The starting design was a 78-residue minibinder set against a HicB-like antitoxin domain-containing protein from Alphaproteobacteria.

Target sequence: MAIAYYPAIIERAPDGYGVFFPDVPGCTSHGSTLQQAARNAEVALNGHIKLSVEYGDEIPAPSDLDAVARDPDVDEAARILVRADLPGKQRRINVTMDESLLAEIEKVSANRSGFLAEGARMLLAARG

Starting binder: EDIPGYYIVTTNTKSKLKEIEYKKNSVLIRFEDGSTLPVRKSQLVPLRKKYAESLTFNDDGSAVYPNGNLAISIKKEQ

Computed backbone of the complex, before any changes:
Amino acid sequence: MAIAYYPAIIERAPDGYGVFFPDVPGCTSHGSTLQQAARNAEVALNGHIKLSVEYGDEIPAPSDLDAVARDPDVDEAARILVRADLPGKQRRINVTMDESLLAEIEKVSANRSGFLAEGARMLLAARG
Amino acid sequence: EDIPGYYIVTTNTKSKLKEIEYKKNSVLIRFEDGSTLPVRKSQLVPLRKKYAESLTFNDDGSAVYPNGNLAISIKKEQ
């Protein structure tokens, strides 16, 4: 696993705070206080990244916090760096697999590479 | 491949979606617990087919991922 820090913008909302990530469009969170919004942002970001891996999407690289432009339409309350646990470097491989097993995997997963990687991690953990 | 006419956002909340209010430069998502989530239109992403096929959306446009995060589909405004 690799560790990265993504800038997050916390904006004021009618009943609390919203959070968005300039580098990760579509990933949001919110909270009633700044601290809650920040905690929720970490959970949301890491959950979003796991979904991106599951769906085979690329993970955007983080910008430096100093490089994030201010949007005058955003009532910005704070800027923070949010830690994310990223997958390691990816390498494409070719594998041969029983056709019926592959069909079973495809019934439960939209991302066969991610399913296999998860299974490999579980097996590695079991064998110590 | 995109689903025409729709965006998607994700967030981590346990509250049910109440309504989506379209504003000039943003969308304000309201939840049943009274909380709100502002989303800049510049942060909206197209709803991709592979996401749509793997989720069961409620009539209100929401769905829950296995990890508990909420997916919210947002119809493009005219």

All structures and binding effects described here were computed, and would need confirming by experiment.

The binder's first strand paired, through the Thr10 backbone, with target Gly26 and Thr28. Binder Phe31 and Leu37 lay against target His30, while binder Pro38 and Arg40 met the surface around target Glu11. The binder's helix presented Lys50 and Tyr51 to target Tyr55 and Asp57, and binder Tyr65 covered target Leu51 and Tyr55. Each mutant was made from the best binder so far, called the parent.

## Mutant 1

With p.Leu37Gln and p.Tyr65Phe, the binder's predicted hold on the target was essentially unchanged. Gln37 stayed against target His30 and hydrogen-bonded to target Thr28, and Phe65 kept the tyrosine's packing without its hydroxyl. Hydrogen bonds were both gained and lost elsewhere, perhaps cancelling out. The parent was retained.

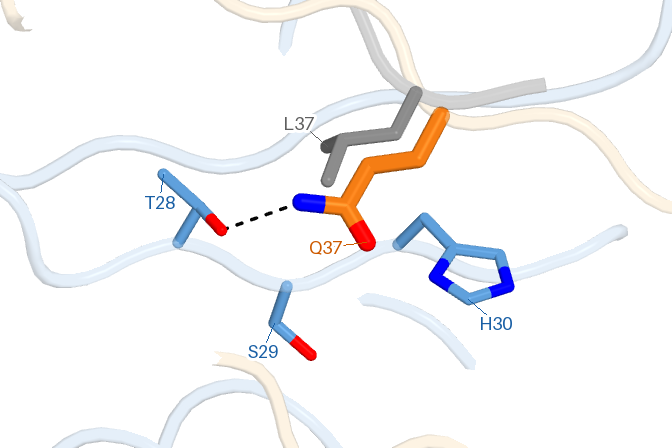
The p.Leu37Gln site, with the old side chain gray, the new one orange, and target Thr28, Ser29 and His30 blue. In every panel, a dashed line is a polar contact in that particular model; the text goes by what most predictions agree on, which may be fewer bonds.

## Mutant 2

Relative to the parent, p.Val45Leu and p.Lys50Arg weakened the modelled association. Leu45 still touched target Pro25 but no longer Gly26. Arg50, although still positive, lost the lysine's salt bridge to target Asp57. Either conservative substitution could have been responsible, and neither was kept.

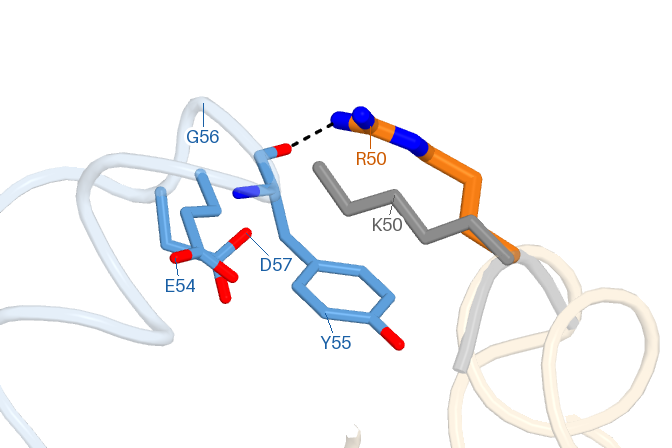
The p.Lys50Arg site beside target Tyr55 and Asp57.

## Mutant 3

When p.Pro38Asp and p.Val39Asn were put into the binder, predicted affinity fell sharply. Pro38 had rested on target Glu11, Ala13 and Gly18, and Val39 had grazed target Thr28. The mutant could not be placed reliably, so its contacts were unknown. An acid near target Glu11 may have been repelled, or the strand disturbed. Both substitutions were discarded.

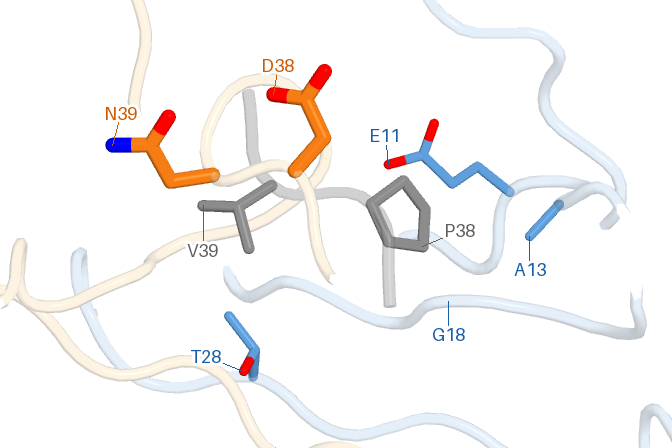
The p.Pro38Asp and p.Val39Asn mutant laid onto the parent's pose, with target Glu11, Ala13, Gly18 and Thr28.

## Mutant 4

The computed effect of p.Phe31Leu and p.Tyr65Glu on binding was a reduction. Leu31 scarcely reached target His30, and Glu65 gave up the ring's packing against target Leu51 and Tyr55, a largely nonpolar patch that probably suited a charge poorly. Binder Thr10 also lost its backbone pairing. The parent stood.

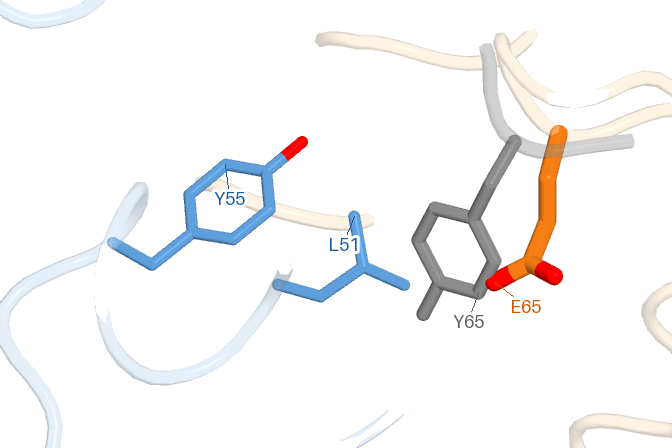
The p.Tyr65Glu site with target Leu51 and Tyr55.

## Mutant 5

With p.Thr11Tyr and p.Tyr51Met, the binder's modelled hold loosened. Tyr11 traded a hydrogen bond to the target's Thr28 backbone for packing along Thr28 to His30. Met51 still met target Tyr55 but, having no hydroxyl, lost the hydrogen bond to target Asp57. Packing apparently did not replace these polar contacts, and the pair was dropped.

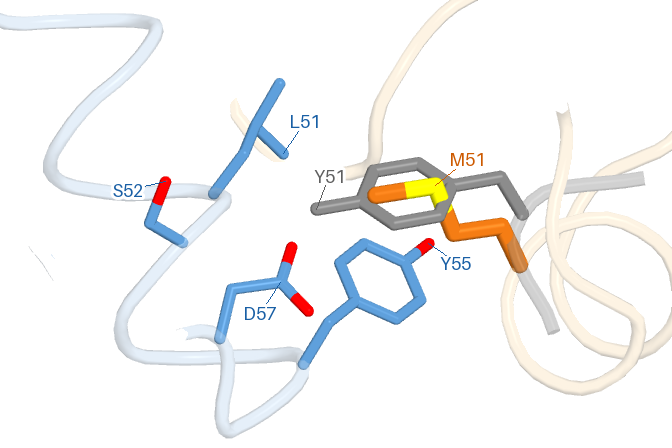
The p.Tyr51Met site near target Leu51, Tyr55 and Asp57.

## Mutant 6

Compared with the parent, p.Thr10His and p.Lys50Val weakened the predicted association. His10 preserved the backbone pairing but lost the threonine's side-chain hydrogen bonds to target Gly26 and His48, merely leaning on the latter. Val50 touched target Tyr55 without the lysine's hydrogen bond or salt bridge. The bulkier histidine may have fitted poorly, though its effect was not isolated. Neither substitution was kept.

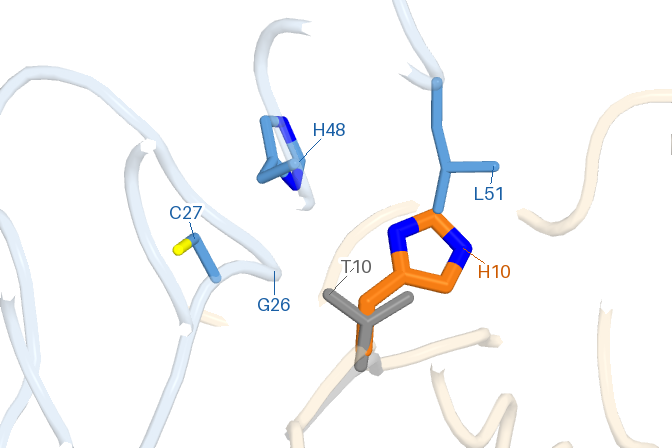
The p.Thr10His site with target Gly26, Cys27 and His48.

## Mutant 7

When p.Thr11Ser and p.Leu37Phe were introduced, computed affinity fell. Phe37 covered target Thr28 and His30 as leucine had. Ser11 retained a hydroxyl yet lost the hydrogen bond to the target's Thr28 backbone, suggesting that threonine's branched shape had helped to orient it. The parent remained.

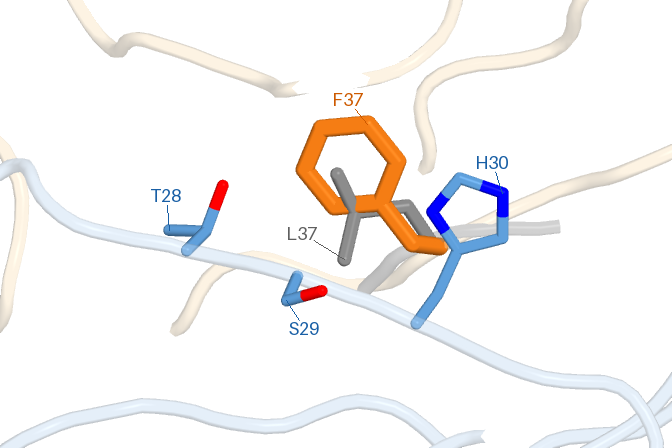
The p.Leu37Phe site beside target Thr28, Ser29 and His30.

## Mutant 8

Judged against the parent, the predicted effect of p.Ile8Ala and p.Arg40Glu on binding was about neutral. Binder position 8 only brushed target Gly26 in either form. Glu40 replaced the salt bridge to target Glu11 with neighbouring negative charges, and lost contact with target Phe20 and Asp73. The contacts did not explain this tolerance. The pair was not adopted.

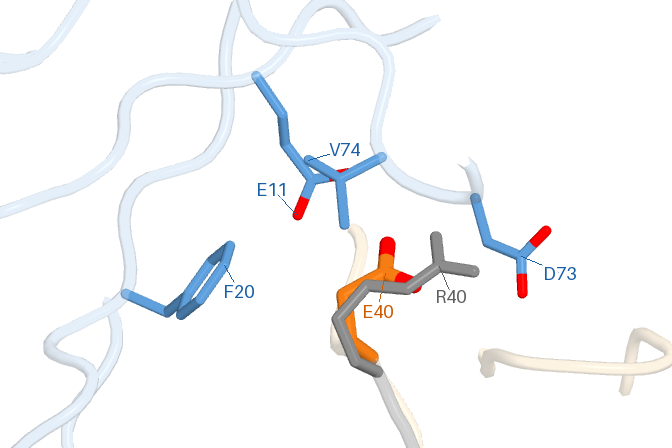
The p.Arg40Glu site among target Glu11, Phe20, Asp73 and Val74.

## Mutant 9

With p.Lys50Ser and p.Leu55Val, the binder's predicted grip loosened. The short Ser50 hardly reached target Tyr55 and made no salt bridge to target Asp57. Binder position 55 had no consistent target contact before or after, but might have acted through the binder's own fold. Both substitutions were set aside.

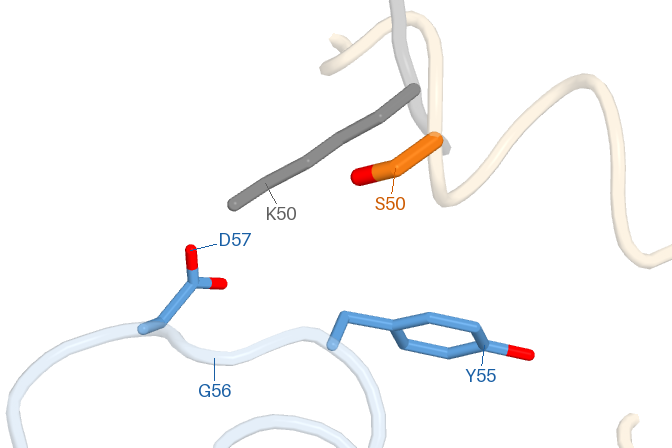
The p.Lys50Ser site with target Tyr55, Gly56 and Asp57.

## Mutant 10

Relative to the parent, p.Phe31Ser and p.Leu37Phe did not appreciably alter the modelled association. Ser31 left target His30, Phe37 remained against it, and binder Thr36 gained a hydrogen bond to target Asp15. The ring at binder position 31 thus seemed dispensable and one at 37 tolerable, pointing tentatively to p.Tyr65Glu in mutant 4 and p.Thr11Ser in mutant 7. The parent was retained.

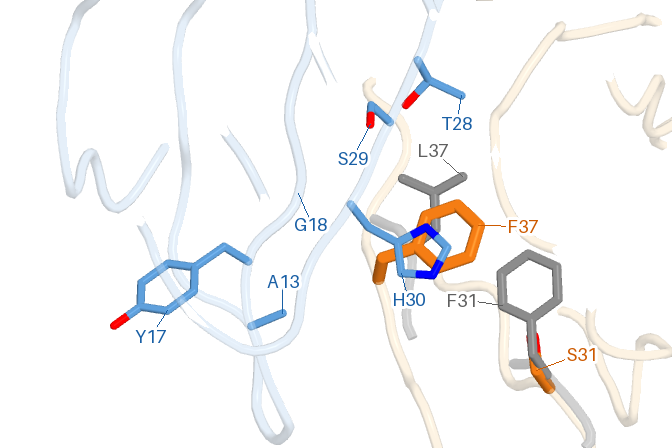
The p.Leu37Phe and p.Phe31Ser sites near target Thr28, Ser29 and His30.

## Mutant 11

When p.Tyr22His and p.Tyr65Phe were put into the binder, predicted affinity rose. Neither side chain at binder position 22 made lasting contact with the target, and Phe65 lay on target Leu51 and Tyr55 just as tyrosine had. Binder Asn25 lost its hydrogen bond to target Asp73. These contacts left the gain unexplained. The mutant became the new parent.

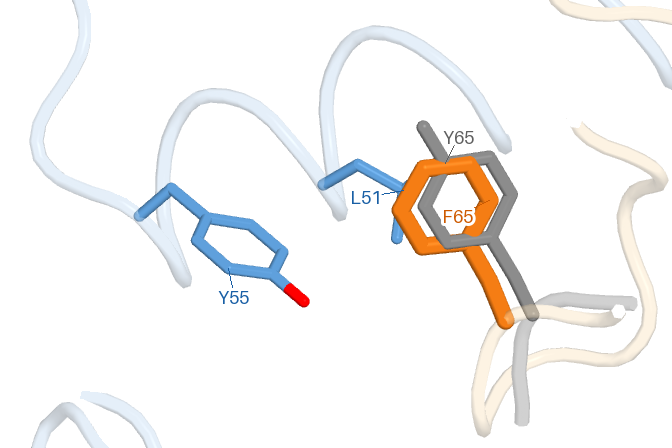
The p.Tyr65Phe site beside target Leu51 and Tyr55.

## Mutant 12

The computed effect of p.Ser35Thr and p.Lys50Val on binding, judged against the new parent, was roughly neutral. Thr35 conserved the hydrogen bond to target His30. Val50 again kept packing on target Tyr55 while losing the lysine's polar contacts. The salt bridge therefore seemed inessential, casting more suspicion on p.Thr10His in mutant 6. Neither substitution was carried forward.

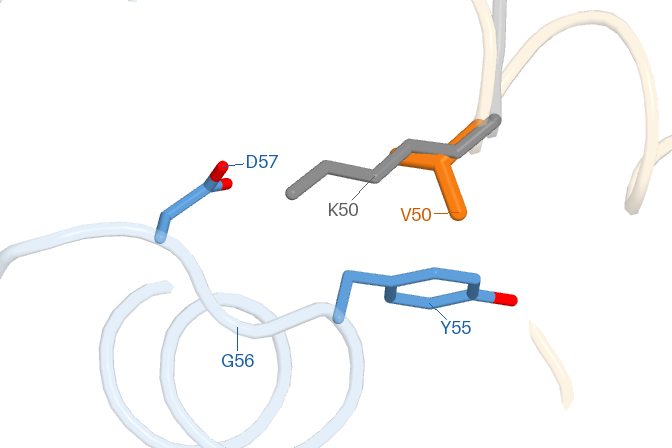
The p.Lys50Val site with target Tyr55, Gly56 and Asp57.

## Mutant 13

With p.Phe65Tyr and p.Asn69Leu, the binder's predicted hold tightened. The restored Tyr65 kept the ring's contacts with target Leu51 and Tyr55. Asn69 had only skimmed the target helix, whereas Leu69 settled against its Gly47. Glycine leaves a helix surface open, and covering it with a nonpolar side chain plausibly helped, although binder Thr10 lost its hydrogen bond to target His48. Both substitutions passed into the new parent.

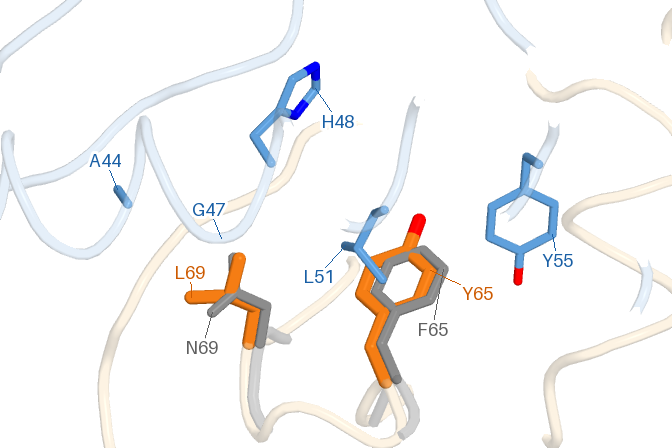
The p.Asn69Leu and p.Phe65Tyr sites with target Gly47, His48, Leu51 and Tyr55.

## Mutant 14

Relative to this parent, p.Leu37Arg and p.Leu69Val greatly weakened the predicted association. Arg37 kept contact with target His30 but not Thr28, while Val69 touched target Leu51 as well as Gly47. Binder Thr11 and Asn12 lost their hydrogen bonds to the target backbone, though binder Thr10 regained others. The long, charged arginine may have unsettled this region, but valine could have contributed. The pair was rejected.

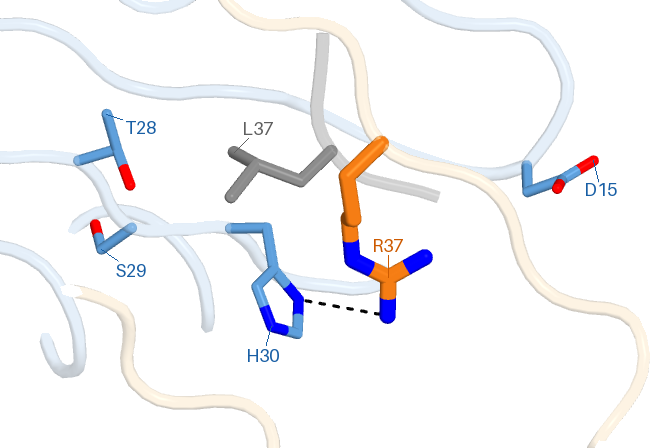
The p.Leu37Arg site near target Asp15, Thr28 and His30.

## Mutant 15

When p.Leu37Ile and p.Pro38Val were introduced, modelled affinity fell. Ile37 retained the leucine's partners, but Val38 touched only target Glu11, leaving Ala13 and Gly18. Binder Phe31 also came away from target His30. Proline's compact ring may have fitted this surface better, consistent with mutant 3. The parent stood.

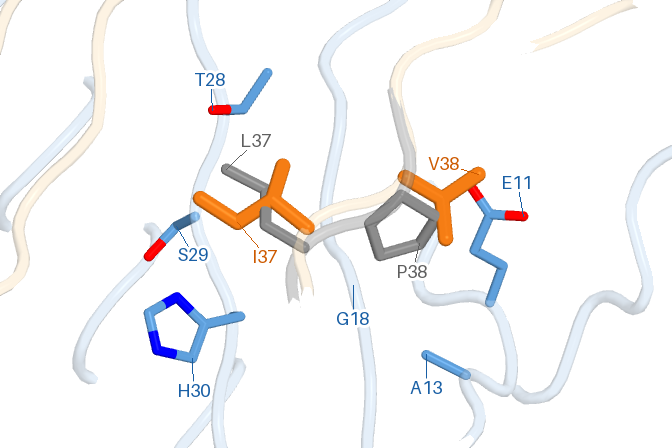
The p.Leu37Ile and p.Pro38Val sites with target Glu11, Ala13, Gly18, Thr28 and His30.

## Mutant 16

The predicted effect of p.Arg40Lys and p.Tyr51Asp on binding was a reduction. Lys40 formed its salt bridge with target Asp71 instead of Glu11. Asp51 lost the tyrosine's packing and its hydrogen bond to target Asp57, and brought a like charge to that region. Since binder position 40 had tolerated even charge reversal, p.Tyr51Asp was the likelier cause. Neither substitution was kept.

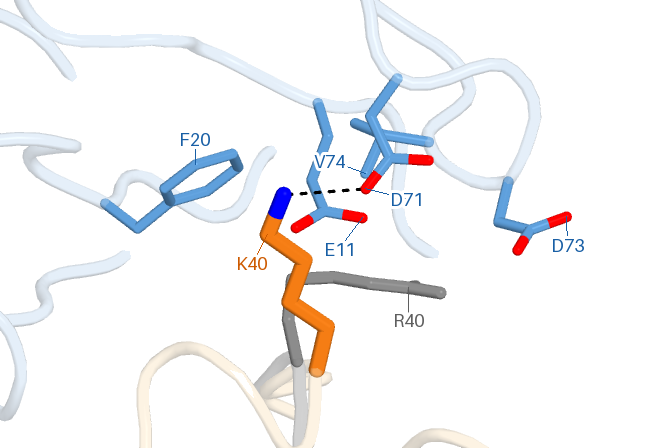
The p.Arg40Lys site among target Glu11, Phe20 and Asp71.

## The resulting design

The best design overall was mutant 13, predicted to bind far better than the start and with a confidently modelled interface. Because position 65 had returned to tyrosine, it carried only p.Tyr22His and p.Asn69Leu, neither of which was tested alone.

Final binder: EDIPGYYIVTTNTKSKLKEIEHKKNSVLIRFEDGSTLPVRKSQLVPLRKKYAESLTFNDDGSAVYPNGLLAISIKKEQ

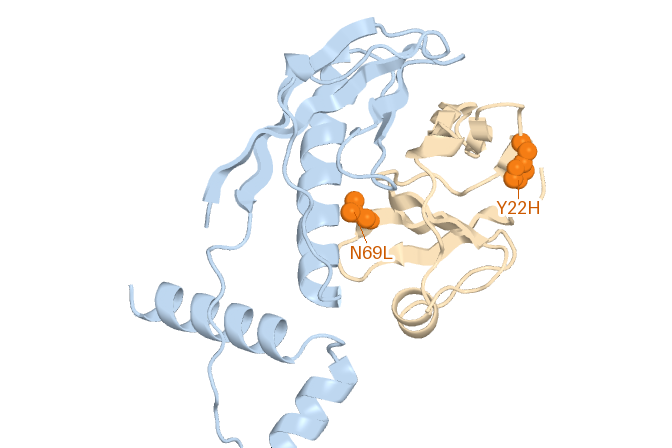
The final complex, with the target pale blue, the binder pale orange, and the side chains from p.Tyr22His and p.Asn69Leu as orange spheres.

The predictions favored a binder strand paired with target Gly26 and Thr28, with threonines at binder positions 10 and 11, and a compact Pro38 against target Ala13 and Gly18. Around target Tyr55 they favored aromatic side chains: tyrosine at binder position 51, whose hydroxyl could reach target Asp57, and tyrosine or phenylalanine at 65. The preferred design also placed leucine over target Gly47 and carried His22 away from the interface. The binder's Phe31 ring and its salt bridges from Arg40 and Lys50 appeared negotiable.

Because substitutions came in pairs, the warnings remained inferences. The predictions argued against acids at binder positions 38, 51 and 65, against arginine at 37, and against changes that disturbed the first strand's hydrogen bonds to target Thr28 without compensating contacts nearby.